# Nanobody variants against the Oceanibaculum host attachment protein

Target, the host attachment protein from Oceanibaculum: MSKTMWFIVADGAQARIFANEAEKGGLALVTQLRNDKARLPGAKLGRDKPTRVQESANPGRSANEPHVDPKSKEKQRFAHQLGSHIEEAAKKDKFASFVLVAPARAAREIRAALGNASRDRLLGIVNKDLSWVGDADMATHVQGFGRRLQRPRIFARLFPGQPVPK

Starting nanobody, numbered sequentially along its chain: QVQLQESGGGLVQPGGSLRLSCAASGFNLAFSYLSWVRQAPGEGREWVSDISPFNGRTYYADSVKGRFTIARDNVKNTLYLLMDSLKSDDTAVYYCARGVFDFERPQAVTYWGQGTQVTVSS

Computed backbone of the complex, before any changes:
Amino acid sequence: MSKTMWFIVADGAQARIFANEAEKGGLALVTQLRNDKARLPGAKLGRDKPTRVQESANPGRSANEPHVDPKSKEKQRFAHQLGSHIEEAAKKDKFASFVLVAPARAAREIRAALGNASRDRLLGIVNKDLSWVGDADMATHVQGFGRRLQRPRIFARLFPGQPVPK
Amino acid sequence: QVQLQESGGGLVQPGGSLRLSCAASGFNLAFSYLSWVRQAPGEGREWVSDISPFNGRTYYADSVKGRFTIARDNVKNTLYLLMDSLKSDDTAVYYCARGVFDFERPQAVTYWGQGTQVTVSS
């Protein structure tokens, strides 16, 4: 059984998979995935994050509907590509669990694209865009994701009307 | 096929000790977020203890700190709660629960067991 924990840092167009096989000592990049079609045309010139800009201006028409424009379709395809990659790795026992670090919409789409083996290995979700963070600095940014939850408030939220046997 | 089965509850006198077990199947508990939660009669549910899958650190509610110890046996895939110096206030149904950690939002329990009754008679 694998003893490796993965941190998958993604957005709608790219993902980096980092492995934490040591208790401390940082993260090692295992895999990088990209879908250039999900980025603006200037993205291959390599500087900025143009995909962040495109989602700020839609008043209520839902730029996020799956069939609305070609860019949203490519982001959905990337989420399925990443989900398939994670599922195949889970079936091969390449990791025991993973934390998904992505903006809320990307995280939702990626989570929906997981299969059973990868879904059973999902340990946590962090809704942050860390795509800008370099590989060498990533460990600093992911520190504390697994620190303890505030029990009184988190407990009330953990059991919002869950059925209790008996 | 995820299952959690609690056991080890019972009737005990104040000051006594019990060990609760949560046998896990269908997943590796060492790399999962597992918690002990209890519910006293007529009360809401109270988080008791958990162990971090990230670094193995243990955490306890103030009401049980120093008296309860959480442990896991990765070979048996079993979570334990060792309860010492039991008081009448510890009377409750004790559950183990598996969740997905969400730093930004309330954590959802993805599965939990049926519970085991602990009764401390005063």

Nothing here has been assayed; all structures and effects on binding are computed predictions.

## CDR2 and the far end of CDR3

The main point about P53->E is that it is predicted to weaken the interaction with the target. In the starting binder, this CDR2 proline rests against target L123, whereas the glutamate variant cannot be placed reliably. A charge is probably a poor partner for that leucine, and the start remains the working design.

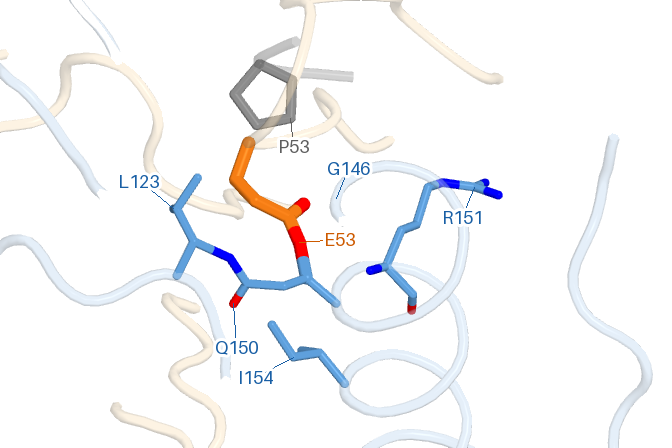
P53->E near target L123 and Q150, with the old side chain gray, the new one orange and target residues blue. These views use one predicted model apiece and draw its polar contacts as dashes; the text counts only contacts that most of the models share.

The binder with Q107->R/A108->E is predicted to be a far stronger hit than the working design. In CDR3, Q107 only grazes target L158 and A108 has no stable partner. After substitution, R107 lies against target F159 and E108 forms a salt bridge with target R111. Both the packing and the charge pairing plausibly help, but their shares cannot be separated. Both substitutions are carried forward.

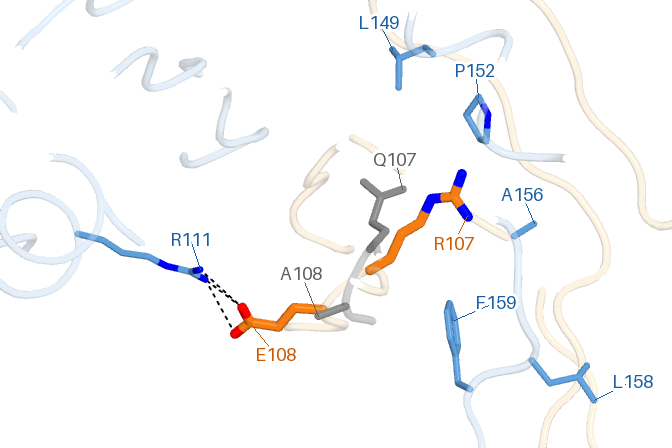
Q107->R/A108->E with target R111, L158 and F159.

For the P53->G variant, predicted binding deteriorates sharply. Glycine only brushes target M5 and L123, and binder framework residue R45 loses its hydrogen bond and packing with target Q162. Since glutamate also fares worse here, the proline ring probably supplies both a nonpolar surface for the target leucine and a useful restraint on the loop.

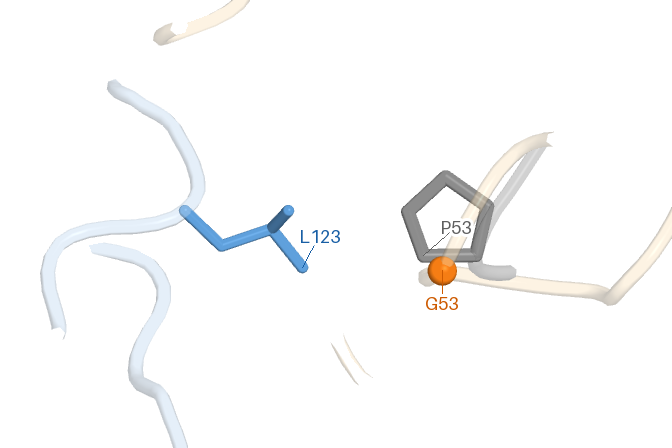
P53->G beside target L123.

## The aromatic residues of CDR1 and CDR2

When introduced into this binder, F31->L/F54->R severely impairs modelled binding. Binder F31 contacts target K3, M5 and A96 and makes a backbone hydrogen bond to S97, while binder F54 sits among target M5, F7, V99, L123, G146 and L149. The variant has no dependable pose. Arginine in such nonpolar surroundings is a likely cost, although the change at 31 may also contribute.

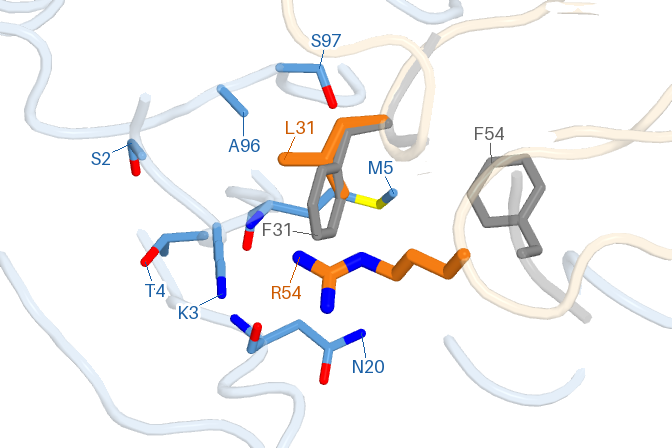
F31->L/F54->R laid onto the earlier design's pose, with target K3, M5, A96 and S97.

## The CDR3 strand pairing and neighbouring CDR2

Versus the working design, the D102->G variant is predicted to be the weaker binder. Aspartate has only marginal contact with target I125, as does glycine with I125 and L149. The binder shifts, its F103 reaching target K128 while its R45 leaves target Q162 and V164. Glycine may loosen the stretch of CDR3 that pairs with the target strand.

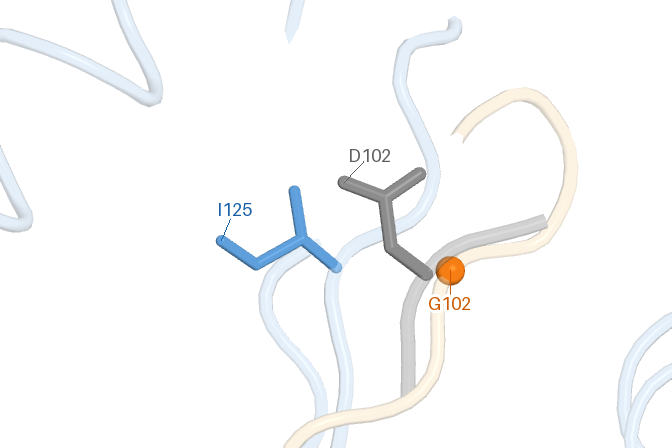
D102->G beside target I125.

The key point about F101->Y is that it weakens the computed interaction. Both rings lie against target L149, and both residues make backbone hydrogen bonds with target L123 and I125. Elsewhere, binder N28 loses its hydrogen bond to the backbone of target S2. The added hydroxyl may suit this nonpolar site poorly, but the local contacts reveal no cause.

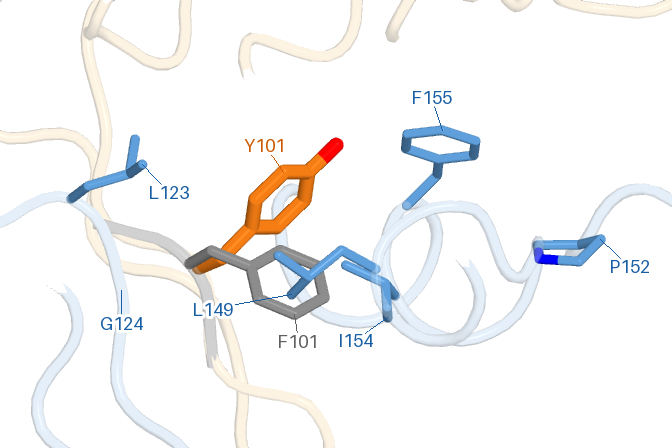
F101->Y with target L123, G124 and L149.

The binder with S52->G is expected to be a much weaker hit than the working design. Neither residue at this CDR2 position holds a steady target contact, yet the pose moves, separating binder N28 from target M1 and binder R45 from target Q162. The effect appears indirect, with serine perhaps maintaining the loop shape that presents binder P53 and F54.

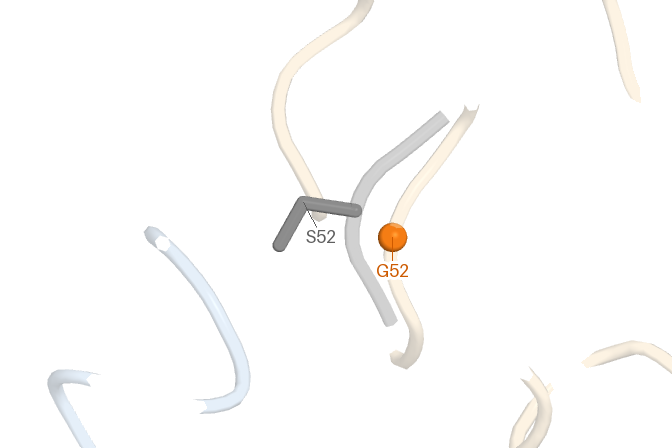
S52->G, with the old binder laid onto the new pose and no target residue near enough to draw.

For the V100->I variant, predicted binding persists essentially unchanged. Valine in CDR3 contacts target L122, and the larger isoleucine also reaches L123 and G124, while binder R45 stops packing against target Q162. The site seems to accommodate an extra carbon without net benefit, so the working design keeps valine.

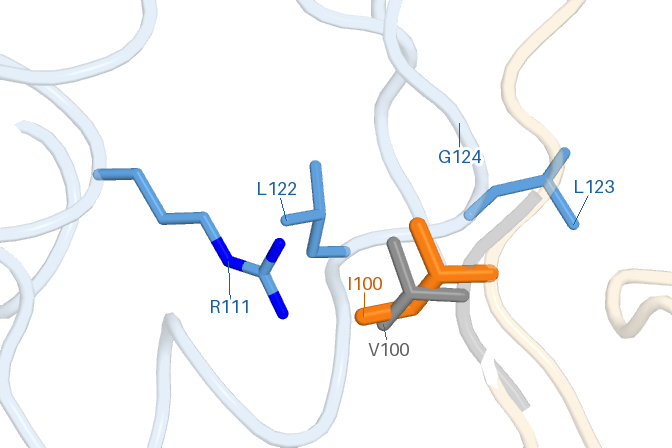
V100->I alongside target L122, L123 and G124.

Introduced on its own, F54->L greatly impairs predicted binding. Leucine only skims target M5 and Q150, giving up the hydrophobic cluster that phenylalanine occupies. Binder N55 picks up target Q150, and binder Y59 moves from Q150 to target R151, but these contacts do not compensate. The cluster probably needs the reach and broad face of the ring as well as its nonpolar character.

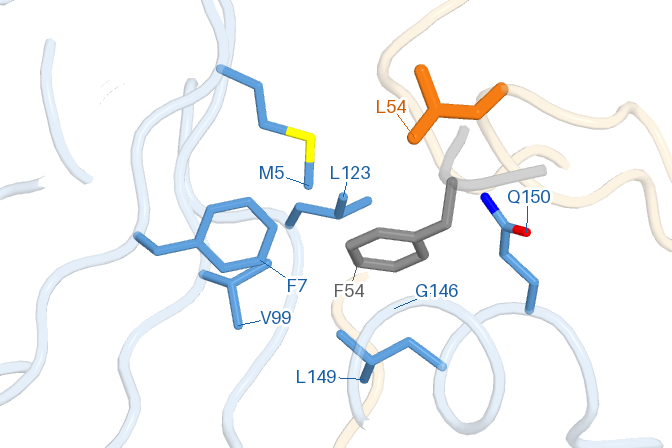
F54->L among target M5, F7, V99, L123, L149 and Q150.

Compared with the working design, the F101->L variant is modelled as the stronger binder. Leucine preserves the backbone hydrogen bonds with target L123 and I125 and the packing against L149, while binder V37 loses contact with target F159. These contacts do not explain the gain, though a smaller, more adaptable side chain may fit with less strain. L101 joins the working design.

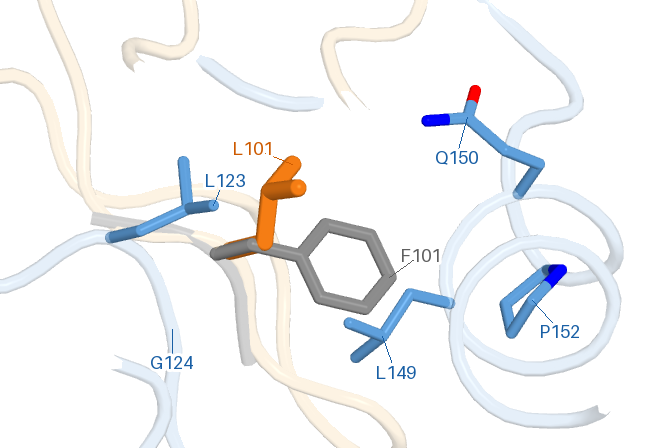
F101->L with target L123, L149 and P152.

What matters about L101->W is that it is expected to weaken the interaction. Tryptophan retains the same backbone pairing and the contact with target L149, and binder F103 even gains target F145. Taken with phenylalanine and tyrosine, the result suggests that an aromatic ring is bulkier than this site prefers.

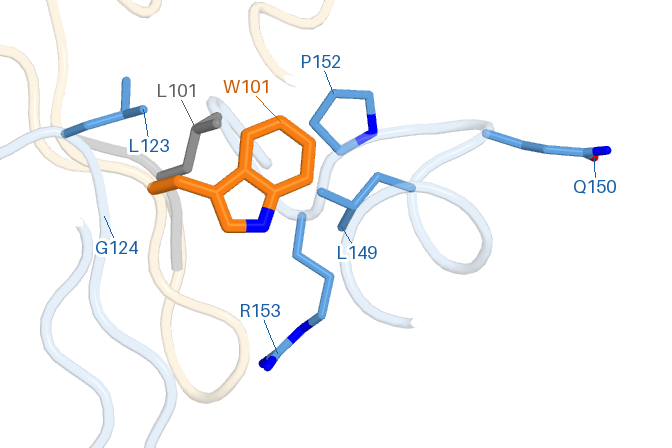
L101->W near target L123, L149, P152 and R153.

With L101->K, the binder is a far weaker predicted hit than the working design. Leucine pairs with the target strand and rests on target L149, whereas the lysine variant has no well-defined placement. The likely reason is the cost of stripping water from a charged amine in a largely hydrophobic site.

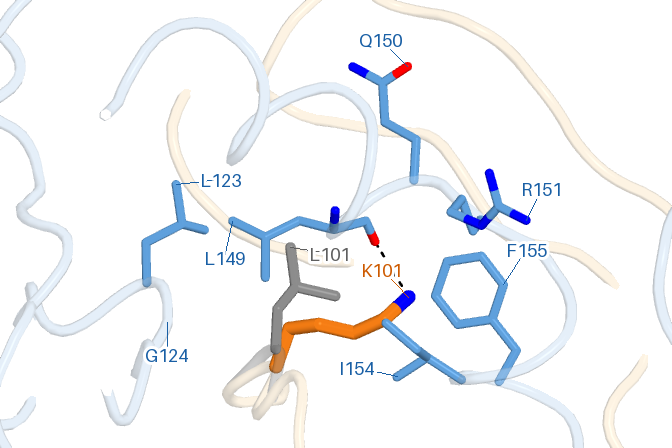
L101->K near target L123, L149 and F155.

## Contacts along the target's C-terminal region

For the P106->S/E108->A variant, modelled binding deteriorates greatly. Binder P106 makes only glancing contact with target L158, and binder E108 supplies the salt bridge to target R111. The new binding geometry is uncertain. Alanine cannot form that bridge and serine may relax the CDR3 loop, so either substitution or both could be responsible.

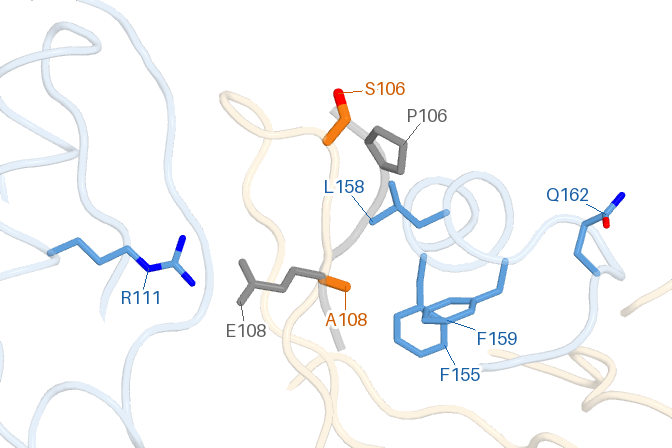
P106->S/E108->A with target R111, L158 and F159.

When placed in CDR2, Y59->W strongly impairs computed binding. Tyrosine lies against target Q150, and tryptophan extends that contact to P152. Binder V37 regains target F159, while binder V100 loses target G124. This exchange does not account for so large a decline, although the bigger ring may disturb how the binder seats.

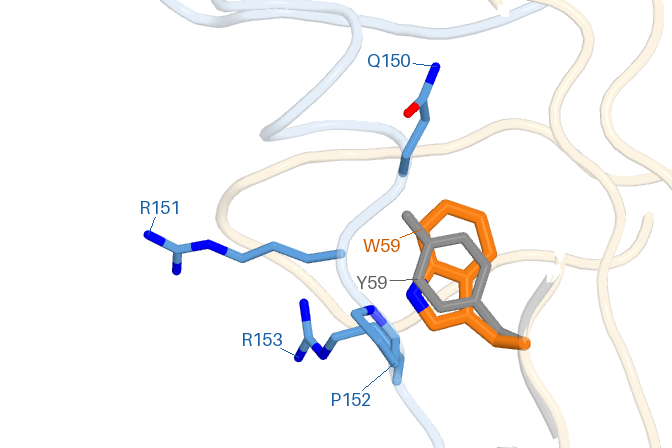
Y59->W beside target Q150, R151 and P152.

Against the working design, the L101->V variant is predicted to be much the weaker binder. The backbone pairing and the contact with target L149 survive, but the pose changes. Binder V100 leaves target G124, and binder R45 loses a hydrogen bond to the backbone of target P163. Valine is shorter and branches next to the backbone, so the series at 101 suggests a preference for leucine's particular length and shape.

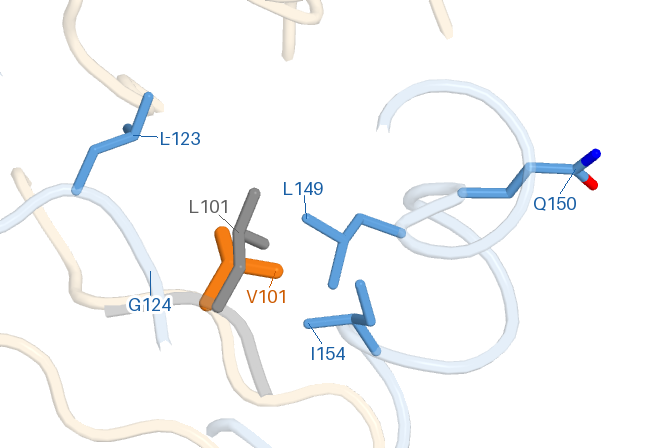
L101->V with target L123, G124 and L149.

The central point about V109->L is that it greatly weakens the predicted interaction. This CDR3 residue trades target F159 for L158, and the binder repositions, its F103 gaining target F145 and losing R148. The longer side chain may not fit where valine meets the target phenylalanine.

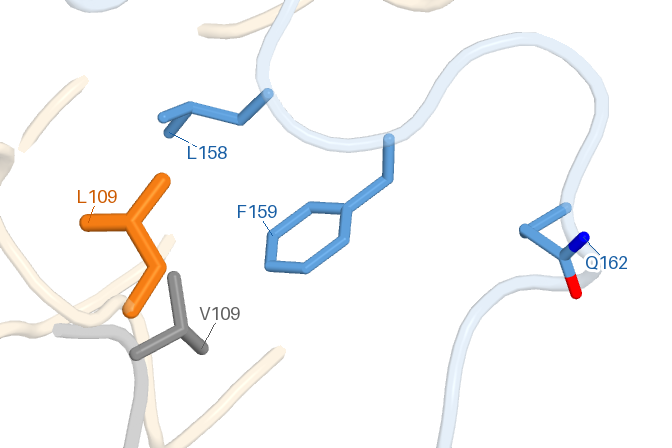
V109->L beside target L158, F159 and Q162.

## The target strand at I125

The binder with D102->F is computed to be a stronger hit than the working design. Aspartate scarcely reaches target I125 and L149, whereas phenylalanine settles against I125. Binder V37 gains target F159 and binder F103 gains target F145, although binder R45 loses its hydrogen bond to target P163. Because glycine also removes the charge yet fares worse, the benefit probably comes from added nonpolar packing. F102 is retained.

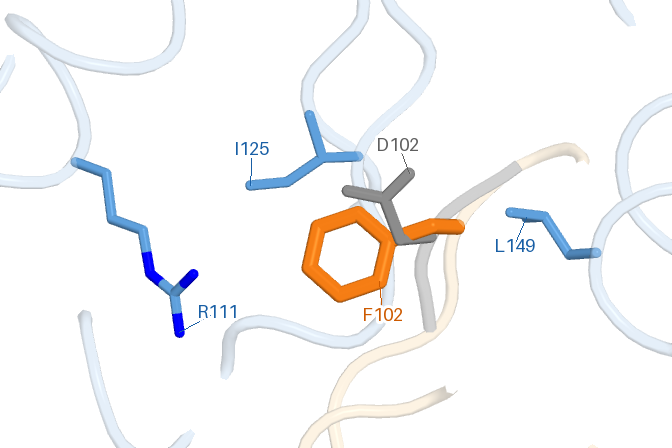
D102->F with target R111, I125 and L149.

## The assembled interface

The best design overall carries F101->L/D102->F/Q107->R/A108->E. It is predicted to bind far better than the start, and its interface is modelled with confidence.

Final sequence: QVQLQESGGGLVQPGGSLRLSCAASGFNLAFSYLSWVRQAPGEGREWVSDISPFNGRTYYADSVKGRFTIARDNVKNTLYLLMDSLKSDDTAVYYCARGVLFFERPREVTYWGQGTQVTVSS

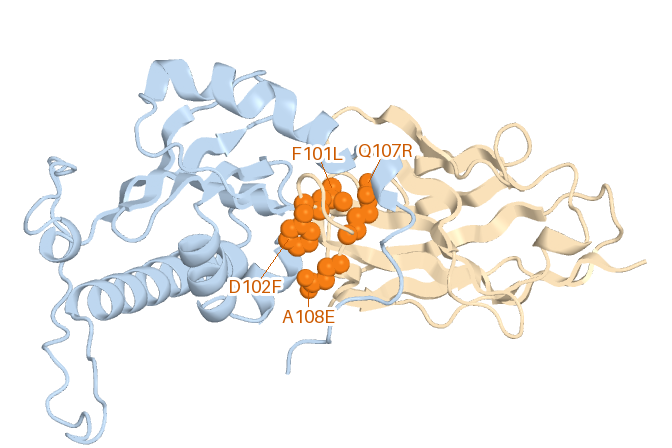
The final complex, with the target pale blue, the binder pale orange and side chains that differ from the start as orange spheres.

The predictions favor a binder whose CDR3 backbone pairs with target L123 and I125 and carries nonpolar side chains around that pairing. Valine or isoleucine serves at 100, leucine is preferred at 101, and phenylalanine at 102 covers target I125. Further along, they favor binder R107 and E108 together, with the acid facing target R111, and a compact V109 against target F159. In CDR2, they favor S52, the rigid P53, Y59 against target Q150, and an aromatic F54 in the cluster around target M5, V99 and L123. Binder F31, F103 and the framework residues around target F159 add packing, though no variant isolates their contributions.

The predictions disfavor glycine at binder positions 52, 53 and 102, and charges facing the hydrophobic sites. They also disfavor nonpolar residues of unsuitable size or shape: leucine at 54 or 109, tryptophan at 59, and valine or an aromatic ring at 101.